The starting design was a 91-residue minibinder that laid its first strand alongside a strand of the target, a dihydroneopterin aldolase/epimerase domain-containing protein from Bacteria candidate phyla.

Target sequence: MLTISGIKLYTNIGISEEERKEKREIDADVSIDADNFVDLKEVYSLIKDTVEGSAYTLIEDVAKRLLSVLVDVYKPNTLTVKVRKPNPPIGGRVDYIECELVYRGDTKTPNL

Starting binder: ELLPIILKILKEFLKFIKKFEVPDNVEMILRAKMGNFILEAKIVGNTVHFYLYENDKPVFELSGNKEFIAAFEDDDSDDIKEVIEELLKKQ

This is the structural model for those sequences.
Amino acid sequence: MLTISGIKLYTNIGISEEERKEKREIDADVSIDADNFVDLKEVYSLIKDTVEGSAYTLIEDVAKRLLSVLVDVYKPNTLTVKVRKPNPPIGGRVDYIECELVYRGDTKTPNL
Amino acid sequence: ELLPIILKILKEFLKFIKKFEVPDNVEMILRAKMGNFILEAKIVGNTVHFYLYENDKPVFELSGNKEFIAAFEDDDSDDIKEVIEELLKKQ
């Protein structure tokens, strides 16, 4: 079991094109339970490359992409992905929004 | 006032739930934190569960299938507003 919490990531994310012009901070937590050895540095690099190497509309899109990539590479028994956007532009006082995906292993990749 | 913010977040969660098919072996949980409140939508198979927590204790819950929930988006969400208003008044 490997858990990496509080990963700070900077990606072009937002519903509008103006929001996506600059990188914005989001946070992620990842927990992987796999039969084979899982290298911390490999997982961290893969998360950074996946999230920071593309643009996204919603945090749900980030979470789905991370899940798909990590499932494909590690074929885990379980995988939890959490992605948070602090201070979302929703109006009013919202501390964060979060999308959590919990995957239970089979031989099929999720349709994401 | 907290109610308008809750309803806005719930409506955004409903839009996302309507668009996406979650595989049977994946659970999806959407959360929003607003001070001591957490609004949560948990999607398991064809069922959606909504929870509102105050200080980590559930104060409201509602569940239904995805088809039922999708109808609220098309119906201007007034029925959901009334249900949430009634439950919050009982608090």

All structures and binding changes here are a computational model's predictions, not experimental observations.

Binder residues Asn25 to Gly35 ran antiparallel to target Asp95 through Arg104, joined by backbone hydrogen bonds. The binder's first helix reached from the target's Ile90 loop to its Leu58 and Glu60. Below, substitutions are always in the binder, and the partners they touch belong to the target.

## Candidate 1

F20H, E27A and R31M replaced Phe20, which lay against Lys64, and two salt-bridging residues: Glu27, paired with Arg104, and Arg31, paired with Glu98 and Glu100. Predicted binding was essentially unchanged from the start. The bridges disappeared, but the backbone bonds held and Met31 rested on Tyr96 and Glu98, suggesting the charges were dispensable.

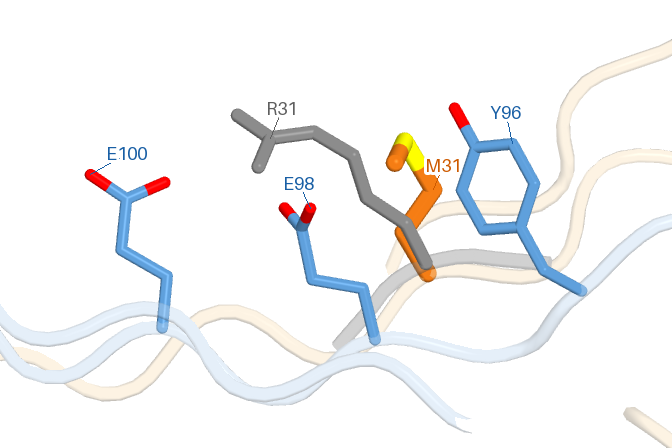
R31M beside target Tyr96, Glu98 and Glu100, with the old side chain gray, the new orange and target residues blue. In every panel, a dashed line is a polar contact in that particular model; the text follows the consensus of the predictions, so the two can differ.

## Candidate 2

E27D, I29P and K33P altered residues whose backbones bonded to Val102, Glu100, and Asp95 and Tyr96, respectively. The candidate ranked far worse and could not be placed reliably on the target. Proline lacks an amide hydrogen, so the prolines probably broke the strand pairing.

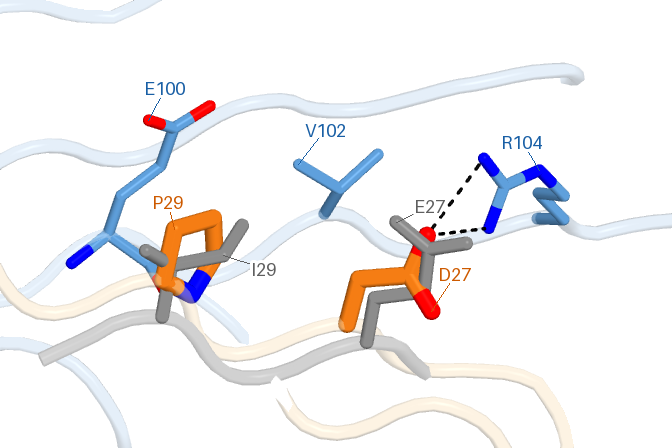
E27D and I29P with target Glu100, Val102 and Arg104.

## Candidate 3

E21M changed a loop residue without a steady partner, L30A shortened one touching Glu60 and Cys99, and M34F enlarged one on Val94. The ranking hardly moved. Ala30 lost its packing, while Phe34 kept Val94 and binder Phe13 reached Ile97, perhaps compensating.

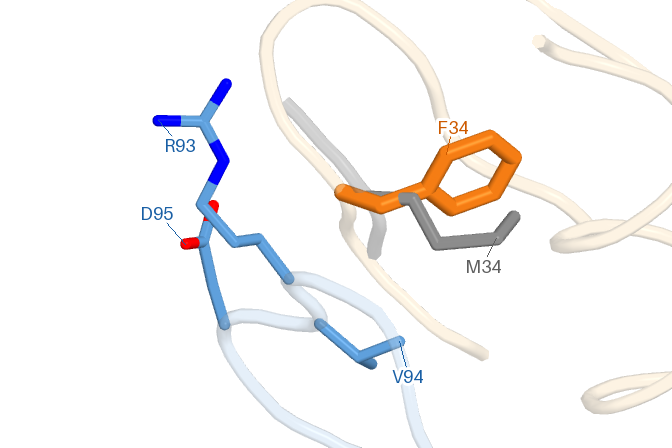
M34F with target Arg93, Val94 and Asp95.

## Candidate 4

V26A trimmed a valine nestled among Leu67, Leu101 and Tyr103, and I29V an isoleucine lying on Glu100. Predicted binding stayed about the same. Both packed less, but binder Pro23 now met Leu67, which may have offset the loss.

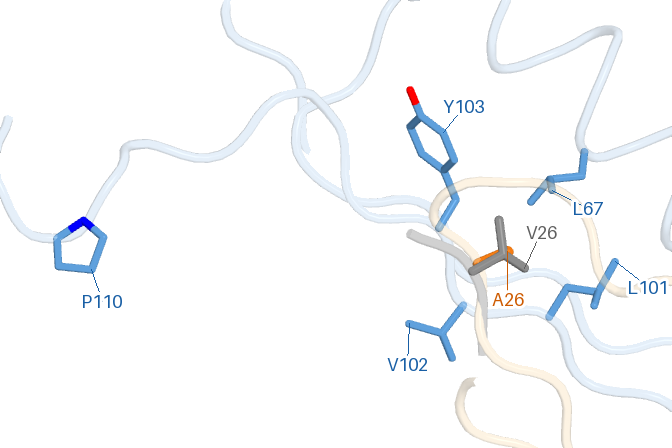
V26A with target Leu67, Leu101 and Tyr103.

## Candidate 5

E27N and R31Y replaced the salt-bridging residues, and M28K put a charge where methionine touched Cys99 and Leu101. Predicted binding was sharply reduced. Asn27 and Tyr31 found hydrogen bonds to Arg104 and Glu100, so the likeliest culprit was Lys28, held against the same nonpolar patch with no compensating charge.

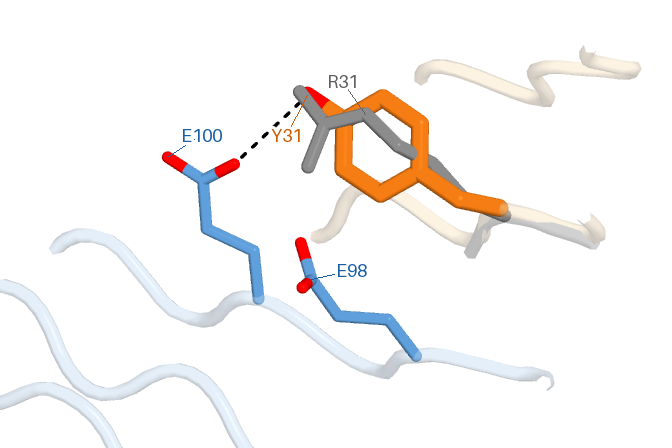
R31Y with target Glu98 and Glu100.

## Candidate 6

I29L and M34D changed side chains resting on Glu100 and Val94. This pair ranked worse. Leu29 preserved its contacts, whereas Asp34 sat near the like charge of Asp95. Repulsion there plausibly contributed, and the binder's helix also lost contacts with the Ile90 loop.

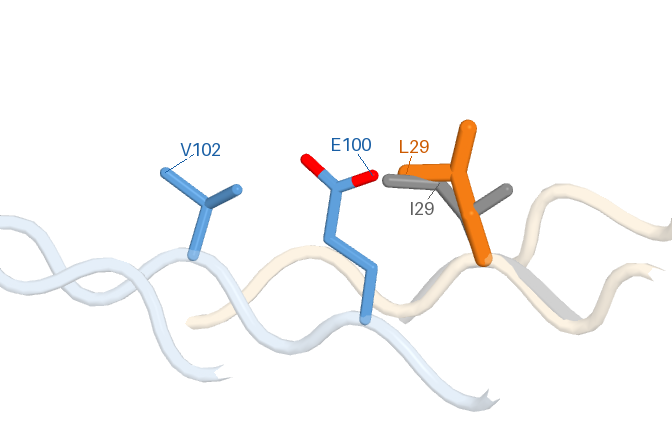
I29L with target Glu100 and Val102.

## Candidate 7

E27Q neutralized the partner of Arg104, and A32G removed a methyl that grazed Val94, Tyr96 and Ile97. The result was roughly level with the running best. Gln27 kept its backbone bond to Val102, again suggesting that the lost salt bridge mattered little.

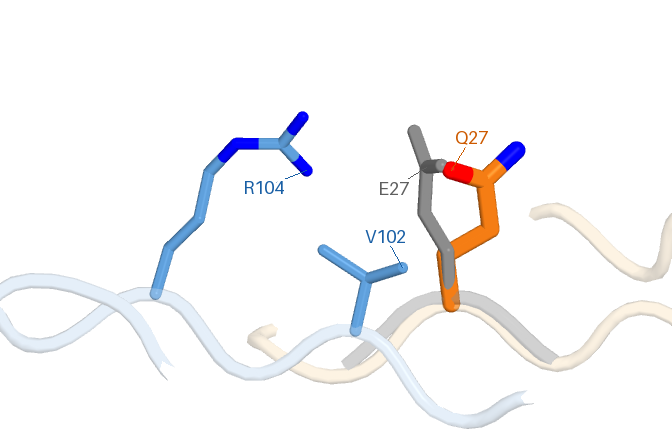
E27Q with target Val102 and Arg104.

## Candidate 8

I5H replaced a helix residue touching Gly92, and K33R a lysine lying over Asp95 and Tyr96. Predicted binding was about unchanged. His5 shifted to Arg93, and Arg33 reproduced the lysine's contacts, as might be expected of another long, basic side chain.

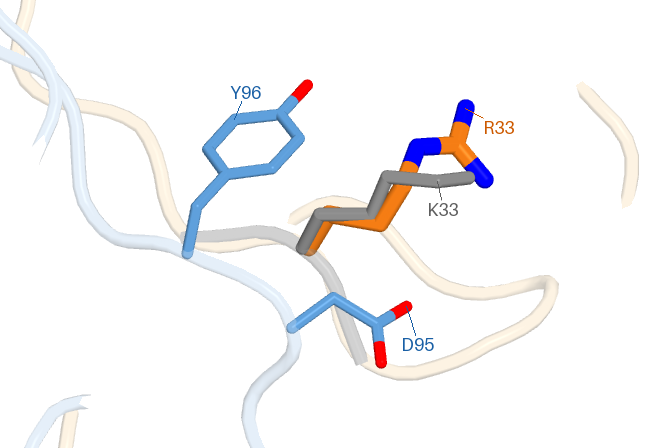
K33R with target Asp95 and Tyr96.

## Candidate 9

E27P, L30A and K33S changed the partners of Arg104, of Glu60 and Cys99, and of Asp95 and Tyr96. The combination ranked far worse. Ser33 hydrogen-bonded to Asp95 and Pro27 retained a backbone bond to Val102, but binder Asn25 let go of Tyr103 and Arg104. Since L30A had been tolerated earlier, proline distorting this end of the strand seemed the likeliest cause.

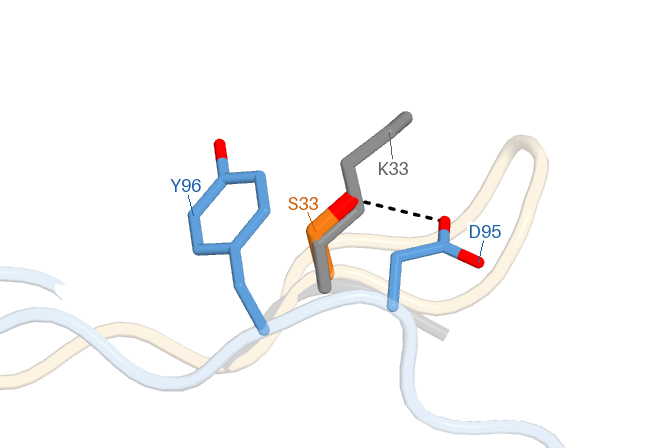
K33S with target Asp95 and Tyr96.

## Candidate 10

I5N made the residue on Gly92 polar, and F20W enlarged the ring against Lys64. Little changed in the ranking. Both kept their partners, so neither site appeared very selective.

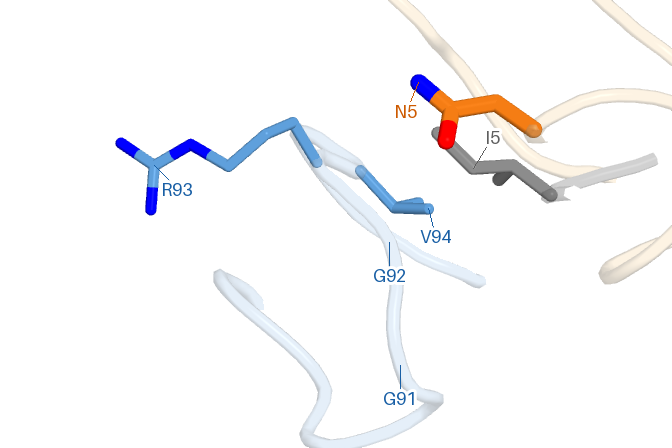
I5N beside target Gly91 through Val94.

## Candidate 11

I5V shortened the residue on Gly92, R31K replaced the arginine bridging Glu98 and Glu100, and A32I enlarged an alanine that only brushed the target. Predicted binding was reduced. Val5 lost steady contact, Lys31 formed neither bridge, and Ile32 pressed on Val94. Because candidate 1 had shed those bridges without penalty, crowding at position 32 was a reasonable suspect.

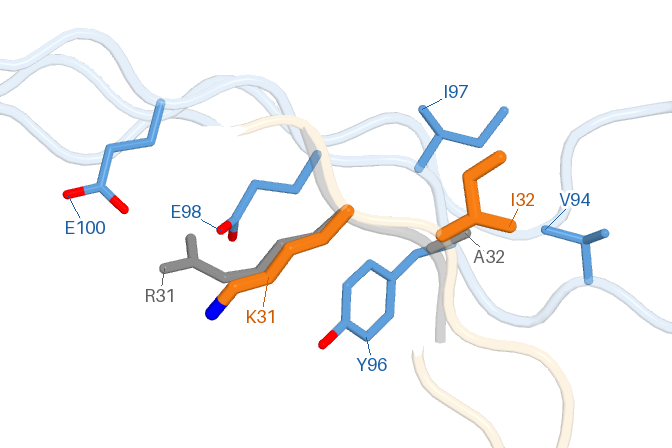
R31K and A32I with target Val94, Glu98 and Glu100.

## Candidate 12

I29H and K33G replaced side chains lying on Glu100 and on Asp95 and Tyr96. This candidate ranked about the same. His29 hydrogen-bonded to Glu100, and Gly33 kept its backbone bonds, implying that the main chain did most of the work here.

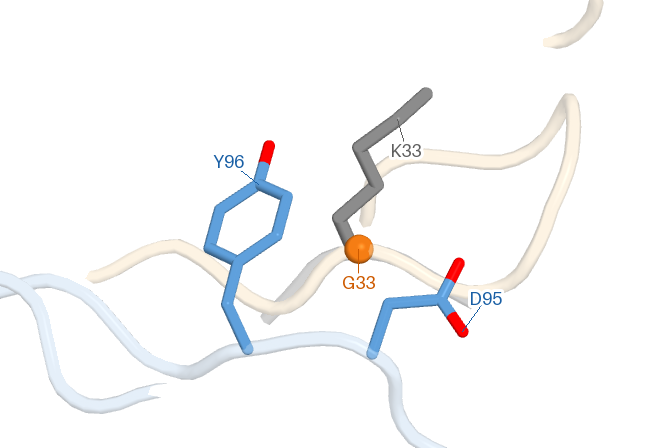
K33G with target Asp95 and Tyr96.

## Candidate 13

I5Q changed the neighbor of Gly92, L30P the leucine on Glu60 and Cys99, and R31E the charge facing Glu98 and Glu100. The design ranked worse. Although Gln5 bonded to the Arg93 backbone and Glu31 to Tyr96, Pro30 made scant contact and Glu31 sat near Glu98. Strand distortion, repulsion or both could have been responsible.

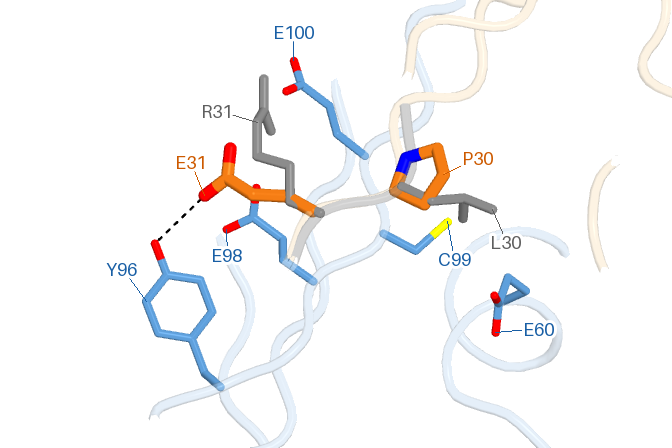
R31E and L30P with target Glu60, Tyr96, Glu98, Cys99 and Glu100.

## Candidate 14

I5L and I29M exchanged the isoleucines on Gly92 and Glu100 for other hydrophobic residues. Predicted binding held steady. Leu5 spread across Gly92, Arg93 and Val94, while Met29 kept only its backbone pairing; these shifts were apparently minor or cancelled out.

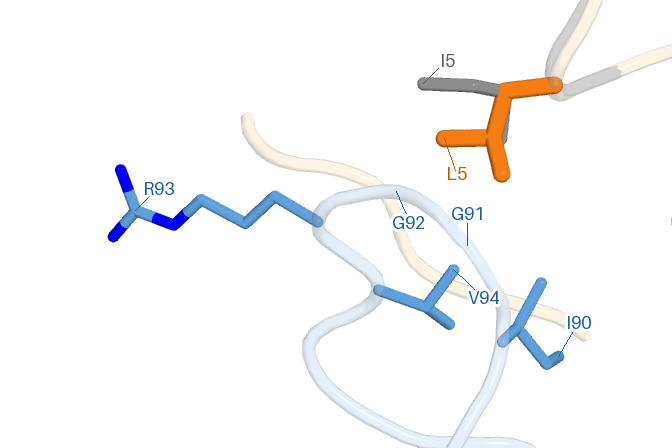
I5L beside target Ile90 through Val94.

## Candidate 15

I9V trimmed the residue on Ile90, M28L replaced the one on Cys99 and Leu101, and K81E reversed a charge with no steady target partner. The ranking was again about unchanged. Val9 still touched Ile90 and Leu28 still touched Leu101, which seemingly preserved enough nonpolar contact.

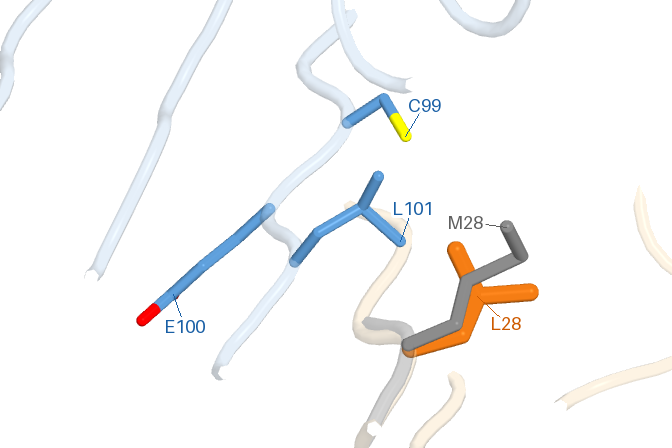
M28L with target Cys99, Glu100 and Leu101.

## Candidate 16

I17V and A70T altered residues in the binder's first and second helices, neither in consistent contact with the target. Predicted binding was effectively unchanged, leaving the start as the running best. Neither replacement engaged the target, which probably explained the indifference.

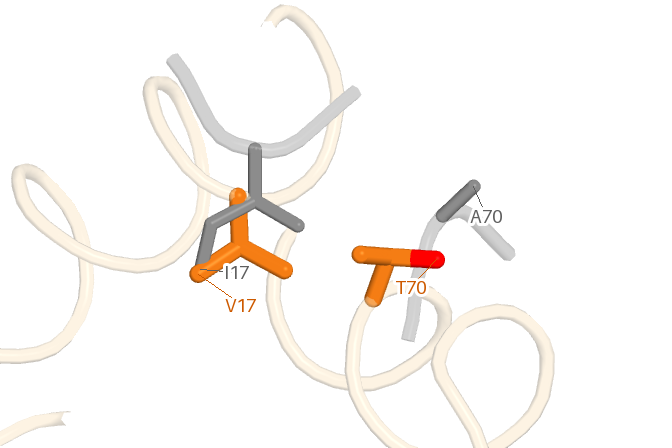
I17V and A70T, with no target residue close enough to draw.

## Candidate 17

I9V shortened the residue on Ile90, E12R reversed a helix charge that had no steady partner, and E27I replaced the glutamate paired with Arg104. Predicted binding improved, and this became the running best. Arg12 formed a salt bridge with Glu60, Val9 stayed on Ile90, and Ile27 kept the backbone bond to Val102. The new bridge was an appealing explanation, though isoleucine's preference for strands may also have helped; neither was tested alone.

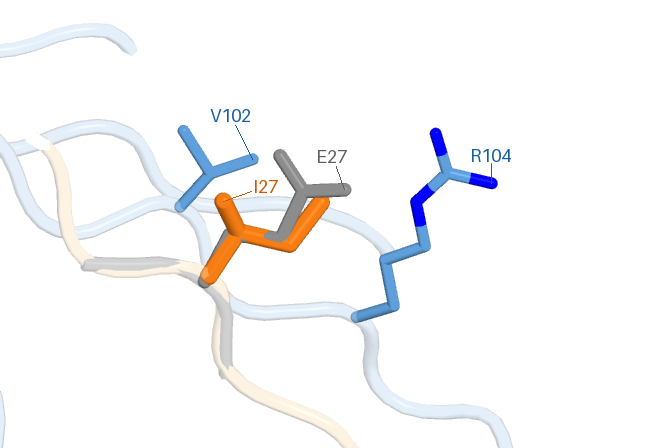
E27I with target Val102 and Arg104.

## Candidate 18

With those three substitutions carried forward, I5T changed the residue on Gly92, and M28L the one on Cys99 and Leu101. The candidate ranked better and became the running best. Thr5 stayed on Gly92, Leu28 retained only Leu101, and binder Lys8 traded a hydrogen bond to Gly91 for packing against it. These contacts did not explain the gain, and M28L had earlier been part of a neutral combination.

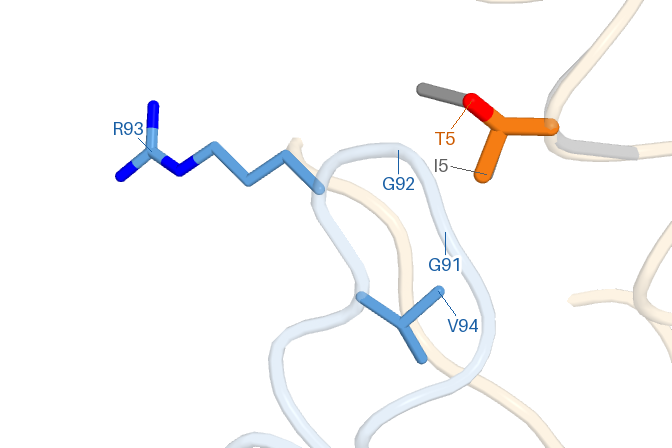
I5T beside target Gly91 through Val94.

## The design and its interface

Candidate 18 was the overall best, carrying I5T, I9V, E12R, E27I and M28L. It ranked better than the start, with a confidently predicted interface.

Final binder: ELLPTILKVLKRFLKFIKKFEVPDNVILILRAKMGNFILEAKIVGNTVHFYLYENDKPVFELSGNKEFIAAFEDDDSDDIKEVIEELLKKQ

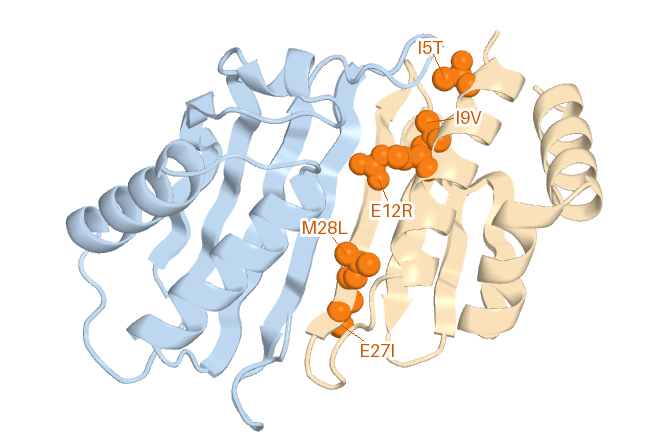
The final complex, with the target pale blue, the binder pale orange and side chains differing from the start as orange spheres.

The predictions favored, above all, an unbroken binder strand paired with target Asp95 through Arg104. Binder positions 27, 29 and 33 contributed backbone bonds and accepted varied side chains. The best design kept hydrophobic residues at 26, 28, 30 and 34, facing target Tyr103, Leu101, Cys99 and Val94, and arginine at 31, although methionine there was tolerated. On the helix, the favored combination set threonine at 5 and valine at 9 against the target's Ile90 loop, with arginine at 12 reaching target Glu60.

The predictions disfavored designs with proline in the pairing strand, lysine at 28, an acidic residue at 31 or 34, or a bulky residue at 32. Each came with other substitutions, so these remain inferred things to avoid.